# Changing a minibinder against a Pseudomonadota phospholipase

The target is a phospholipase from Pseudomonadota.

Target sequence: MNATIVFSELQQEPHSGLQFRIGRGAEAPLARVLLLHGVGGNEDNLASLARHLPAGVEVLLLRAPLPLGAQGFAWFQVSFTANGPVIRAEQAEDSRLRLLRLLDALPPLPTVIAGFSQGGILSASVGLSAPEKVAGFGLLSGRILPELESHIAPVEALRSLSAFVGHGRRDDKLPAKWAELAEAWLQRLGVSHQTRFYEMGHEIIGEEVADFIQWLRPTLNLGLD

Starting binder: QLNFSDLFNFKNQEEFFKIVYKEAKKAFEEYFKKHGKKMNDEDEKEFQKLFEEMFKEAWPLFF

All structures and outcomes here are a model's predictions of binding, computed rather than measured.

## Step 1: W59->Y

Binder W59 lies in the second helix. The model cannot place the starting design reliably on the target, so this tryptophan has no known partners.

The change is disfavored by the calculation. Tyrosine keeps an aromatic ring and a hydrogen-bond donor on a smaller frame, but its placement is also uncertain, and no contact explains the result. The starting design remains the current lead.

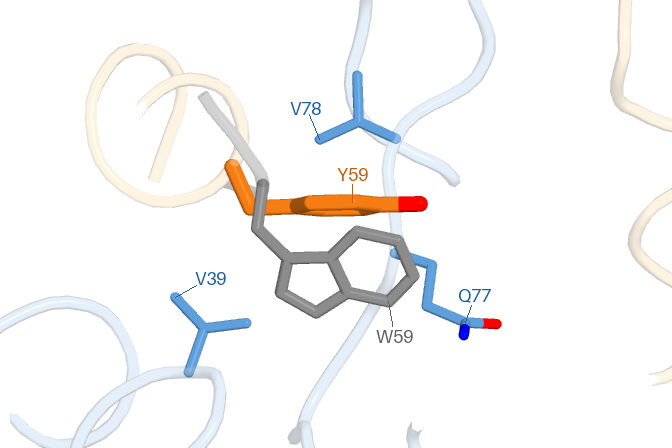
W59->Y near target V39, Q77 and V78, with the old binder laid onto the new pose and, as in all close-ups, the old side chain gray, the new one orange and target residues blue. Only one of the repeated predictions is pictured each time, with dashes for its possible hydrogen bonds; the text goes by what most predictions agree on, which may be fewer bonds.

## Step 2: I19->M + F63->R

Binder I19 is in the first helix and F63 ends the chain. Neither has contacts that can be trusted.

The predicted effect is negative, and both changes are dropped. The pose stays unresolved. Trading an aromatic ring for a positive charge is the bigger chemical shift, but its effect cannot be separated from that of the methionine.

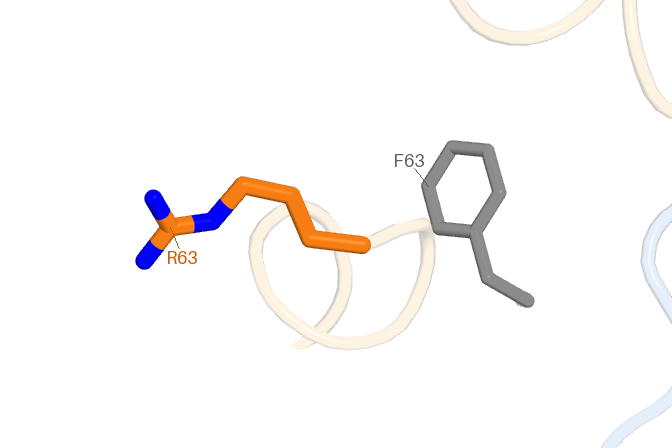
F63->R, with the old binder laid onto the new pose and no target residue close enough to draw.

## Step 3: L2->I

Binder L2 sits in the N-terminal loop, with no assignable partners. Isoleucine is equally large but branches closer to the backbone.

The calculation finds little difference, so the current lead stands. I2 does settle against target H52 and makes a main-chain hydrogen bond with target G206, yet these contacts bring no clear predicted advantage.

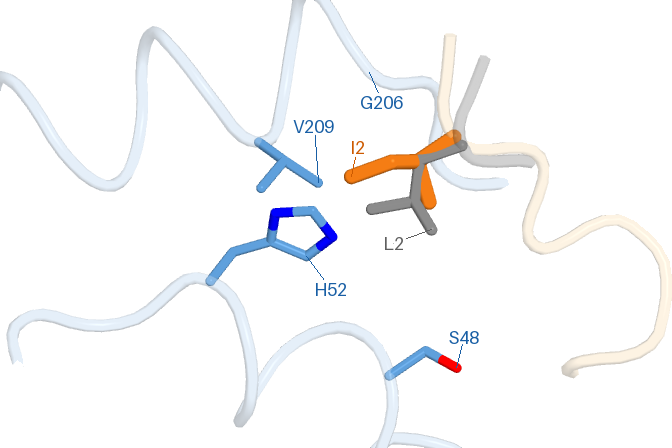
L2->I with target S48, H52, G206 and V209.

## Step 4: V20->Q

Binder V20 is a small, branched, nonpolar residue in the first helix of a design whose pose is still uncertain.

The modelled interface improves, and this variant becomes the current lead. Q20 only grazes target L68, too little to explain the gain. Glutamine generally suits a helix better than valine, so the benefit may come through the binder's own structure.

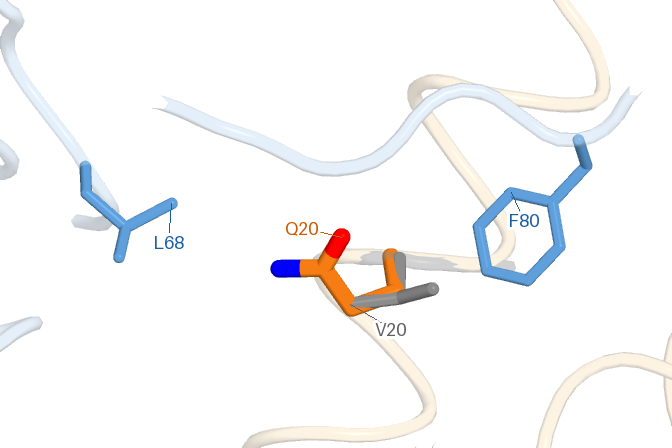
V20->Q with target L68 and F80.

## Step 5: F16->L + L61->F

Binder F16, in the first helix, brushes target L68. Binder L61, in the second, rests against target P85, V86 and I87, a nonpolar stretch of strand.

The calculation disfavors the pair, and neither is kept. The model no longer finds a dependable pose. A rigid phenyl ring may fit that strand less well than leucine, though shrinking residue 16 could also be responsible.

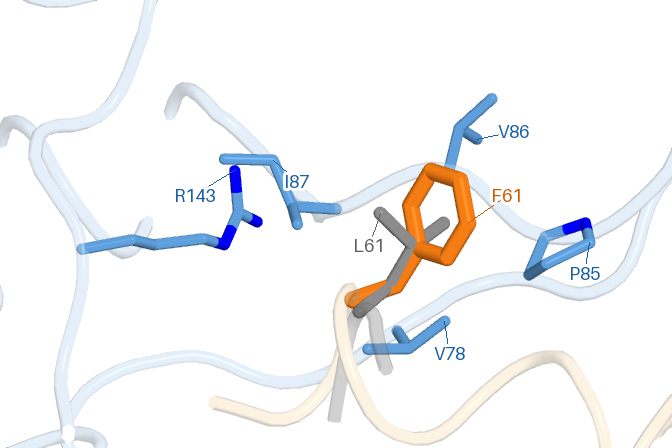
L61->F with target V78, P85, V86, I87 and R143.

## Step 6: N9->G + A58->G

Binder N9, in the N-terminal loop, lies against target G40 and hydrogen-bonds to its backbone. Binder A58, in the second helix, touches target F80 and P85.

Together they have a positive predicted effect, and both are carried forward. G9 bonds to G40 through its own backbone, while G58 keeps only faint contact with P85. Binder L2 leaves target H52, G206 and V209 for target I204, where it adds a main-chain hydrogen bond, and the backbone of binder D6 bonds to target N45. This resettling of the loop may account for the gain, but neither glycine can be credited alone.

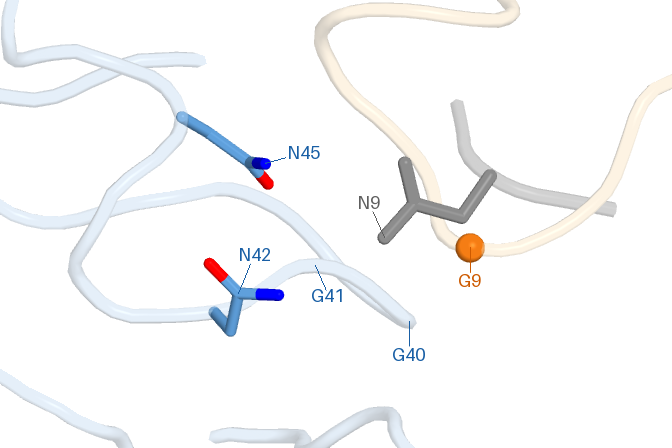
N9->G with target G40, G41, N42 and N45.

## Step 7: L61->I

Binder L61 sits against target P85, V86 and I87. The change alters its shape while preserving its size and nonpolar character.

The modelled interface deteriorates sharply, and leucine stays. The variant cannot be placed with confidence. Branching next to the backbone probably fits the helix and the target strand poorly, which suggests that hydrophobicity is not enough here.

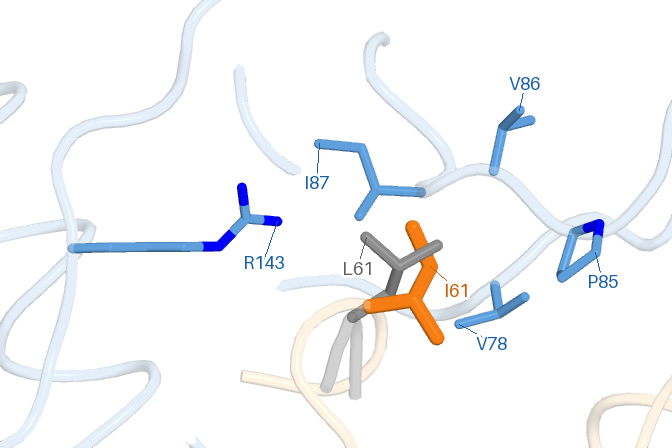
L61->I with target V78, P85, V86, I87 and R143.

## Step 8: M54->V

From the second helix, binder M54 reaches target F80, G84 and P85.

Valine is disfavored by the calculation, so the current lead is unchanged. V54 still meets F80 and P85 but loses G84. A short, branched side chain seems unable to span this part of the target as a longer, flexible one can.

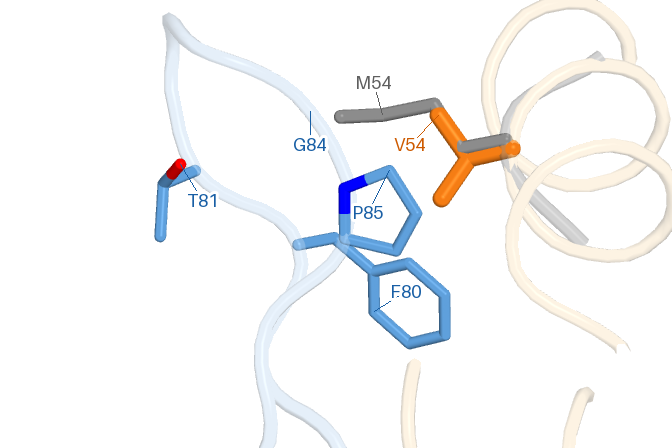
M54->V with target F80, T81, G84 and P85.

## Step 9: G9->T + L61->I

Binder G9 shares a main-chain hydrogen bond with target G40, and binder L61 covers target P85, V86 and I87.

The predicted effect is strongly negative, and both changes are discarded. Again no reliable pose emerges. L61->I alone caused a large loss in the same design, so it is a sufficient explanation, and we learn little about threonine at position 9.

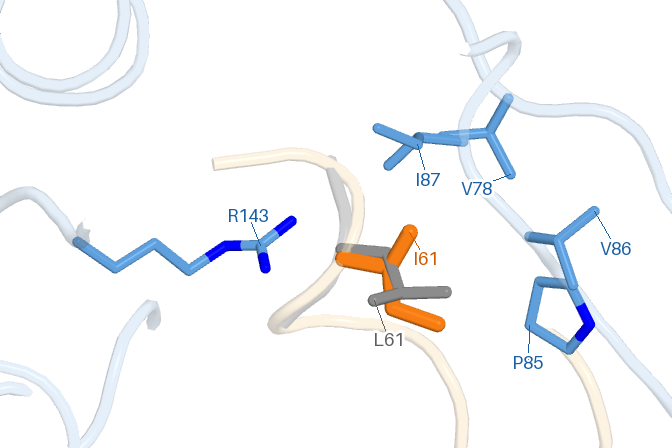
L61->I, made together with G9->T, with target V78, P85, V86, I87 and R143.

## Step 10: Q1->V + F55->A + W59->F

Binder Q1 hydrogen-bonds to target E203. In the binder's second helix, F55 skims target F80, while W59 leans on target K173 and donates a hydrogen bond to the backbone of target D172.

The modelled interface deteriorates, and the current lead holds. V1 touches target I205, A55 has no lasting partner, and F59 hardly reaches K173. Elsewhere, binder Q13 and F28 pick up target K173 and F80 respectively, while binder G9, F51 and Q54's predecessor M54 each give up contact. Valine and phenylalanine cannot make the side-chain hydrogen bonds they replace, a plausible cost, although no single change is isolated.

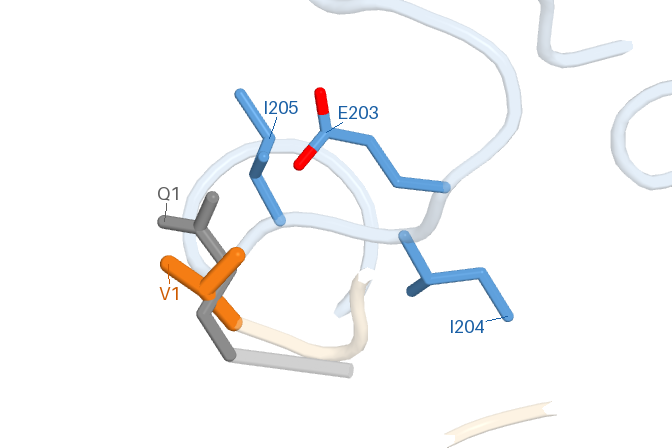
Q1->V with target E203, I204 and I205.

## Step 11: F62->S + F63->Y

Binder F62 closes the second helix and contacts target V78, with its backbone bonded to target Q118. Binder F63 nestles among target V39, K173 and H202, and its backbone bonds to target S117 and Q118.

The calculation strongly disfavors this pair, which is set aside. The pose becomes uncertain. Serine removes a large nonpolar surface and tyrosine adds a hydroxyl in close quarters, so either could unseat the binder's C-terminus.

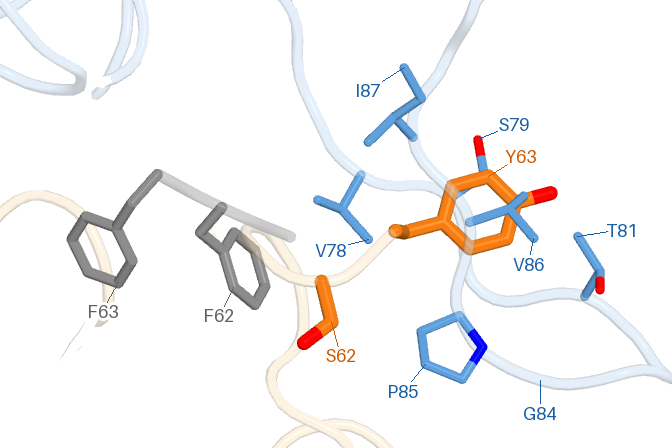
F62->S + F63->Y near target V78, S79, T81, G84, P85, V86 and I87, with the variant laid onto the earlier design's pose.

## Step 12: F8->V + M54->Q

Binder F8, in the N-terminal loop, contacts target V39, F116 and H202. Binder M54 spans target F80, G84 and P85.

This pair is favored by the calculation and gives the new current lead. Q54 keeps methionine's partners and adds a hydrogen bond to the backbone of target T81, while V8 touches target K173 instead of its former neighbors. The loop shifts as well: binder L2 returns from target I204 to H52, binder F4 meets target S48 and L49, and binder G9 loses its bond to target G40. Glutamine's reach and polar tip offer a likely reason, but the two changes are not tested separately.

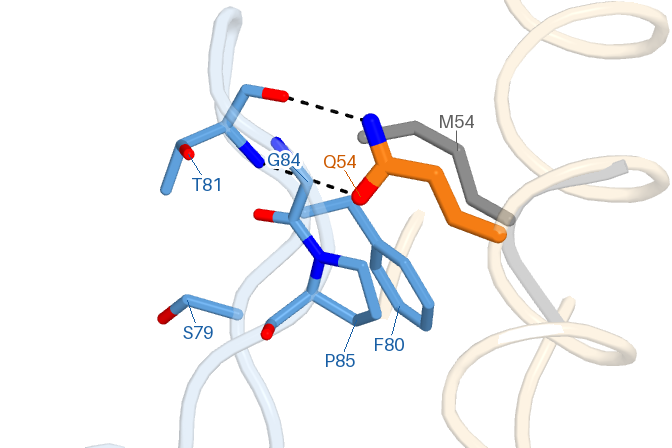
M54->Q with target S79, F80, T81, G84 and P85.

## Step 13: G58->A

Binder G58 makes only marginal contact with target P85. This change restores the starting residue.

The predicted effect is positive, and alanine is carried forward. Its methyl group meets target F80 and P85, and binder L61 gains target V78, although binder P60 loses target P175. Alanine probably fills a small gap and steadies the helix. In hindsight, step 6 may have gained despite its glycine at 58.

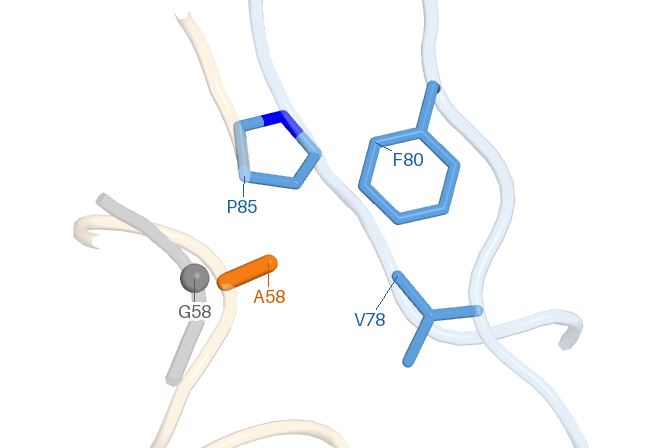
G58->A with target V78, F80 and P85.

## Step 14: G9->N

Binder G9 now just brushes target V39, G40 and G41. Asparagine is the residue it replaced earlier.

The modelled interface is about as good as before, and glycine is retained. N9 makes a main-chain hydrogen bond with G40, touches target Q71 and bonds to its backbone. Meanwhile binder L2 trades target H52 for I204, and binder F4 trades target S48 and L49 for K173. The gains and losses may simply cancel.

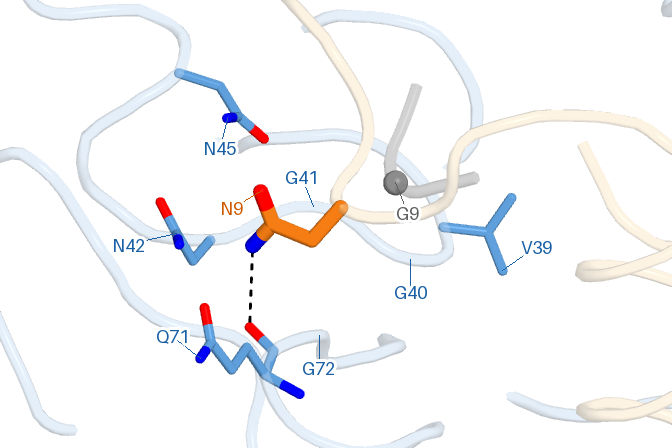
G9->N with target V39, G40, G41, N42, N45, Q71 and G72.

## Step 15: L2->I + F62->L

Binder L2 rests on target H52. Binder F62 contacts target V78 and F80, and its backbone bonds to target Q118.

The predicted effect is large and negative, so neither change is adopted. I2 still touches H52. L62 keeps V78 and the Q118 bond but loses F80, and binder L61 loses V78. Since L2->I was roughly neutral in the starting design, suspicion falls on the missing ring at 62, though this step does not isolate it.

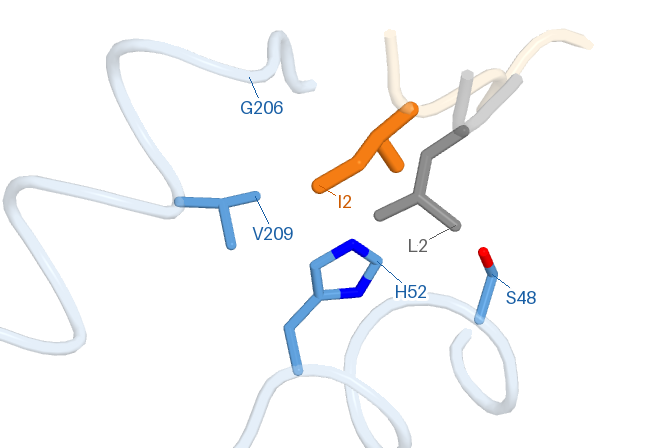
L2->I with target S48, H52, G206 and V209.

## Step 16: D6->N + V8->F + F55->W

In the binder's N-terminal loop, D6 lightly touches target N45, and V8 grazes target K173 and H202. Binder F55 is in slight contact with target F80.

The modelled interface improves, making this variant the current lead. The backbone of N6 bonds to N45, the restored F8 lies against target F116, K173 and H202, and W55 has no consistent target partner. Binder F4 swaps target S48 for L46, binder G9 regains its bond to target G40, and binder L7 loses target N45 and I204. The ring at 8 may anchor the loop better, but the credit belongs to the set of changes.

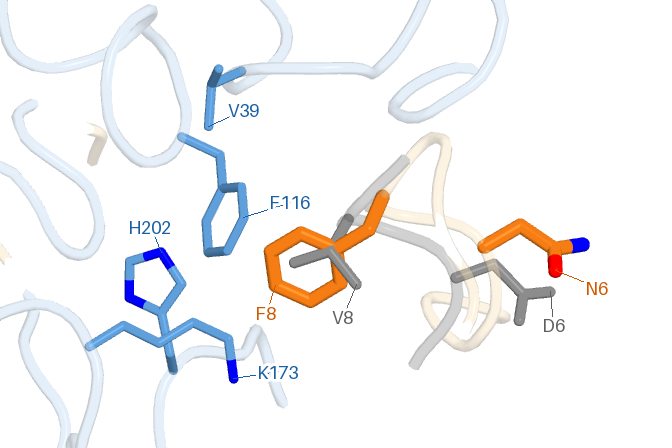
V8->F + D6->N with target V39, F116, K173 and H202.

## The final design

The design from step 16 is the best overall. Its predicted interface is confident and far better than that of the start, from which it differs by D6->N + N9->G + V20->Q + M54->Q + F55->W.

Final binder: QLNFSNLFGFKNQEEFFKIQYKEAKKAFEEYFKKHGKKMNDEDEKEFQKLFEEQWKEAWPLFF

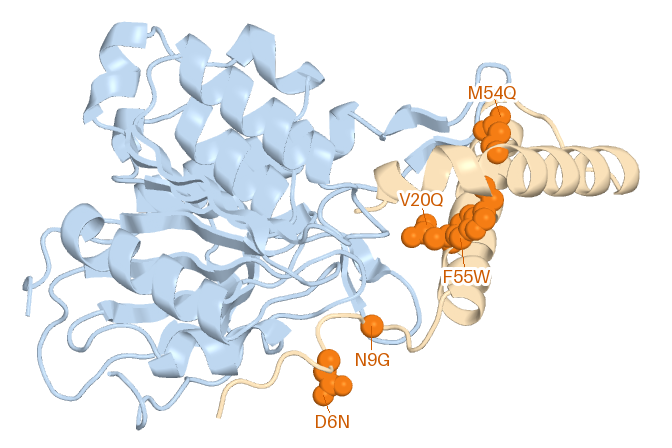
The whole final complex, with the target pale blue, the binder pale orange and the side chains that differ from the start as orange spheres.

## What this target wants from a binder

The predictions favor close nonpolar packing between the binder's second helix and target V78, F80 and P85 to I87. That means leucine at binder position 61, alanine rather than glycine at 58, and a long side chain at 54, where glutamine can also bond to the backbone of target T81.

Around the binder's C-terminus, they favor keeping the aromatic residues. W59 meets target D172 and K173, F62 covers target V78 and F80, and F63 sits among target V39, K173 and H202, with main-chain bonds to target S117 and Q118. The evidence for F62 and F63 comes only from combined changes.

The binder's N-terminal loop supplies the other main contact region. In the favored model, L2 and F4 cover target L46, L49, H52, I204 and V209, while L7 and F8 meet target F116. Its hydrogen bonds use the binder's backbone, and position 9 accepts glycine or asparagine. In the first helix, glutamine is favored over valine at 20, perhaps indirectly.

The calculations argue most strongly against isoleucine at 61 and against combinations that remove the ring at 62. They also disfavor valine at 54 and designs with a smaller aromatic residue at 59.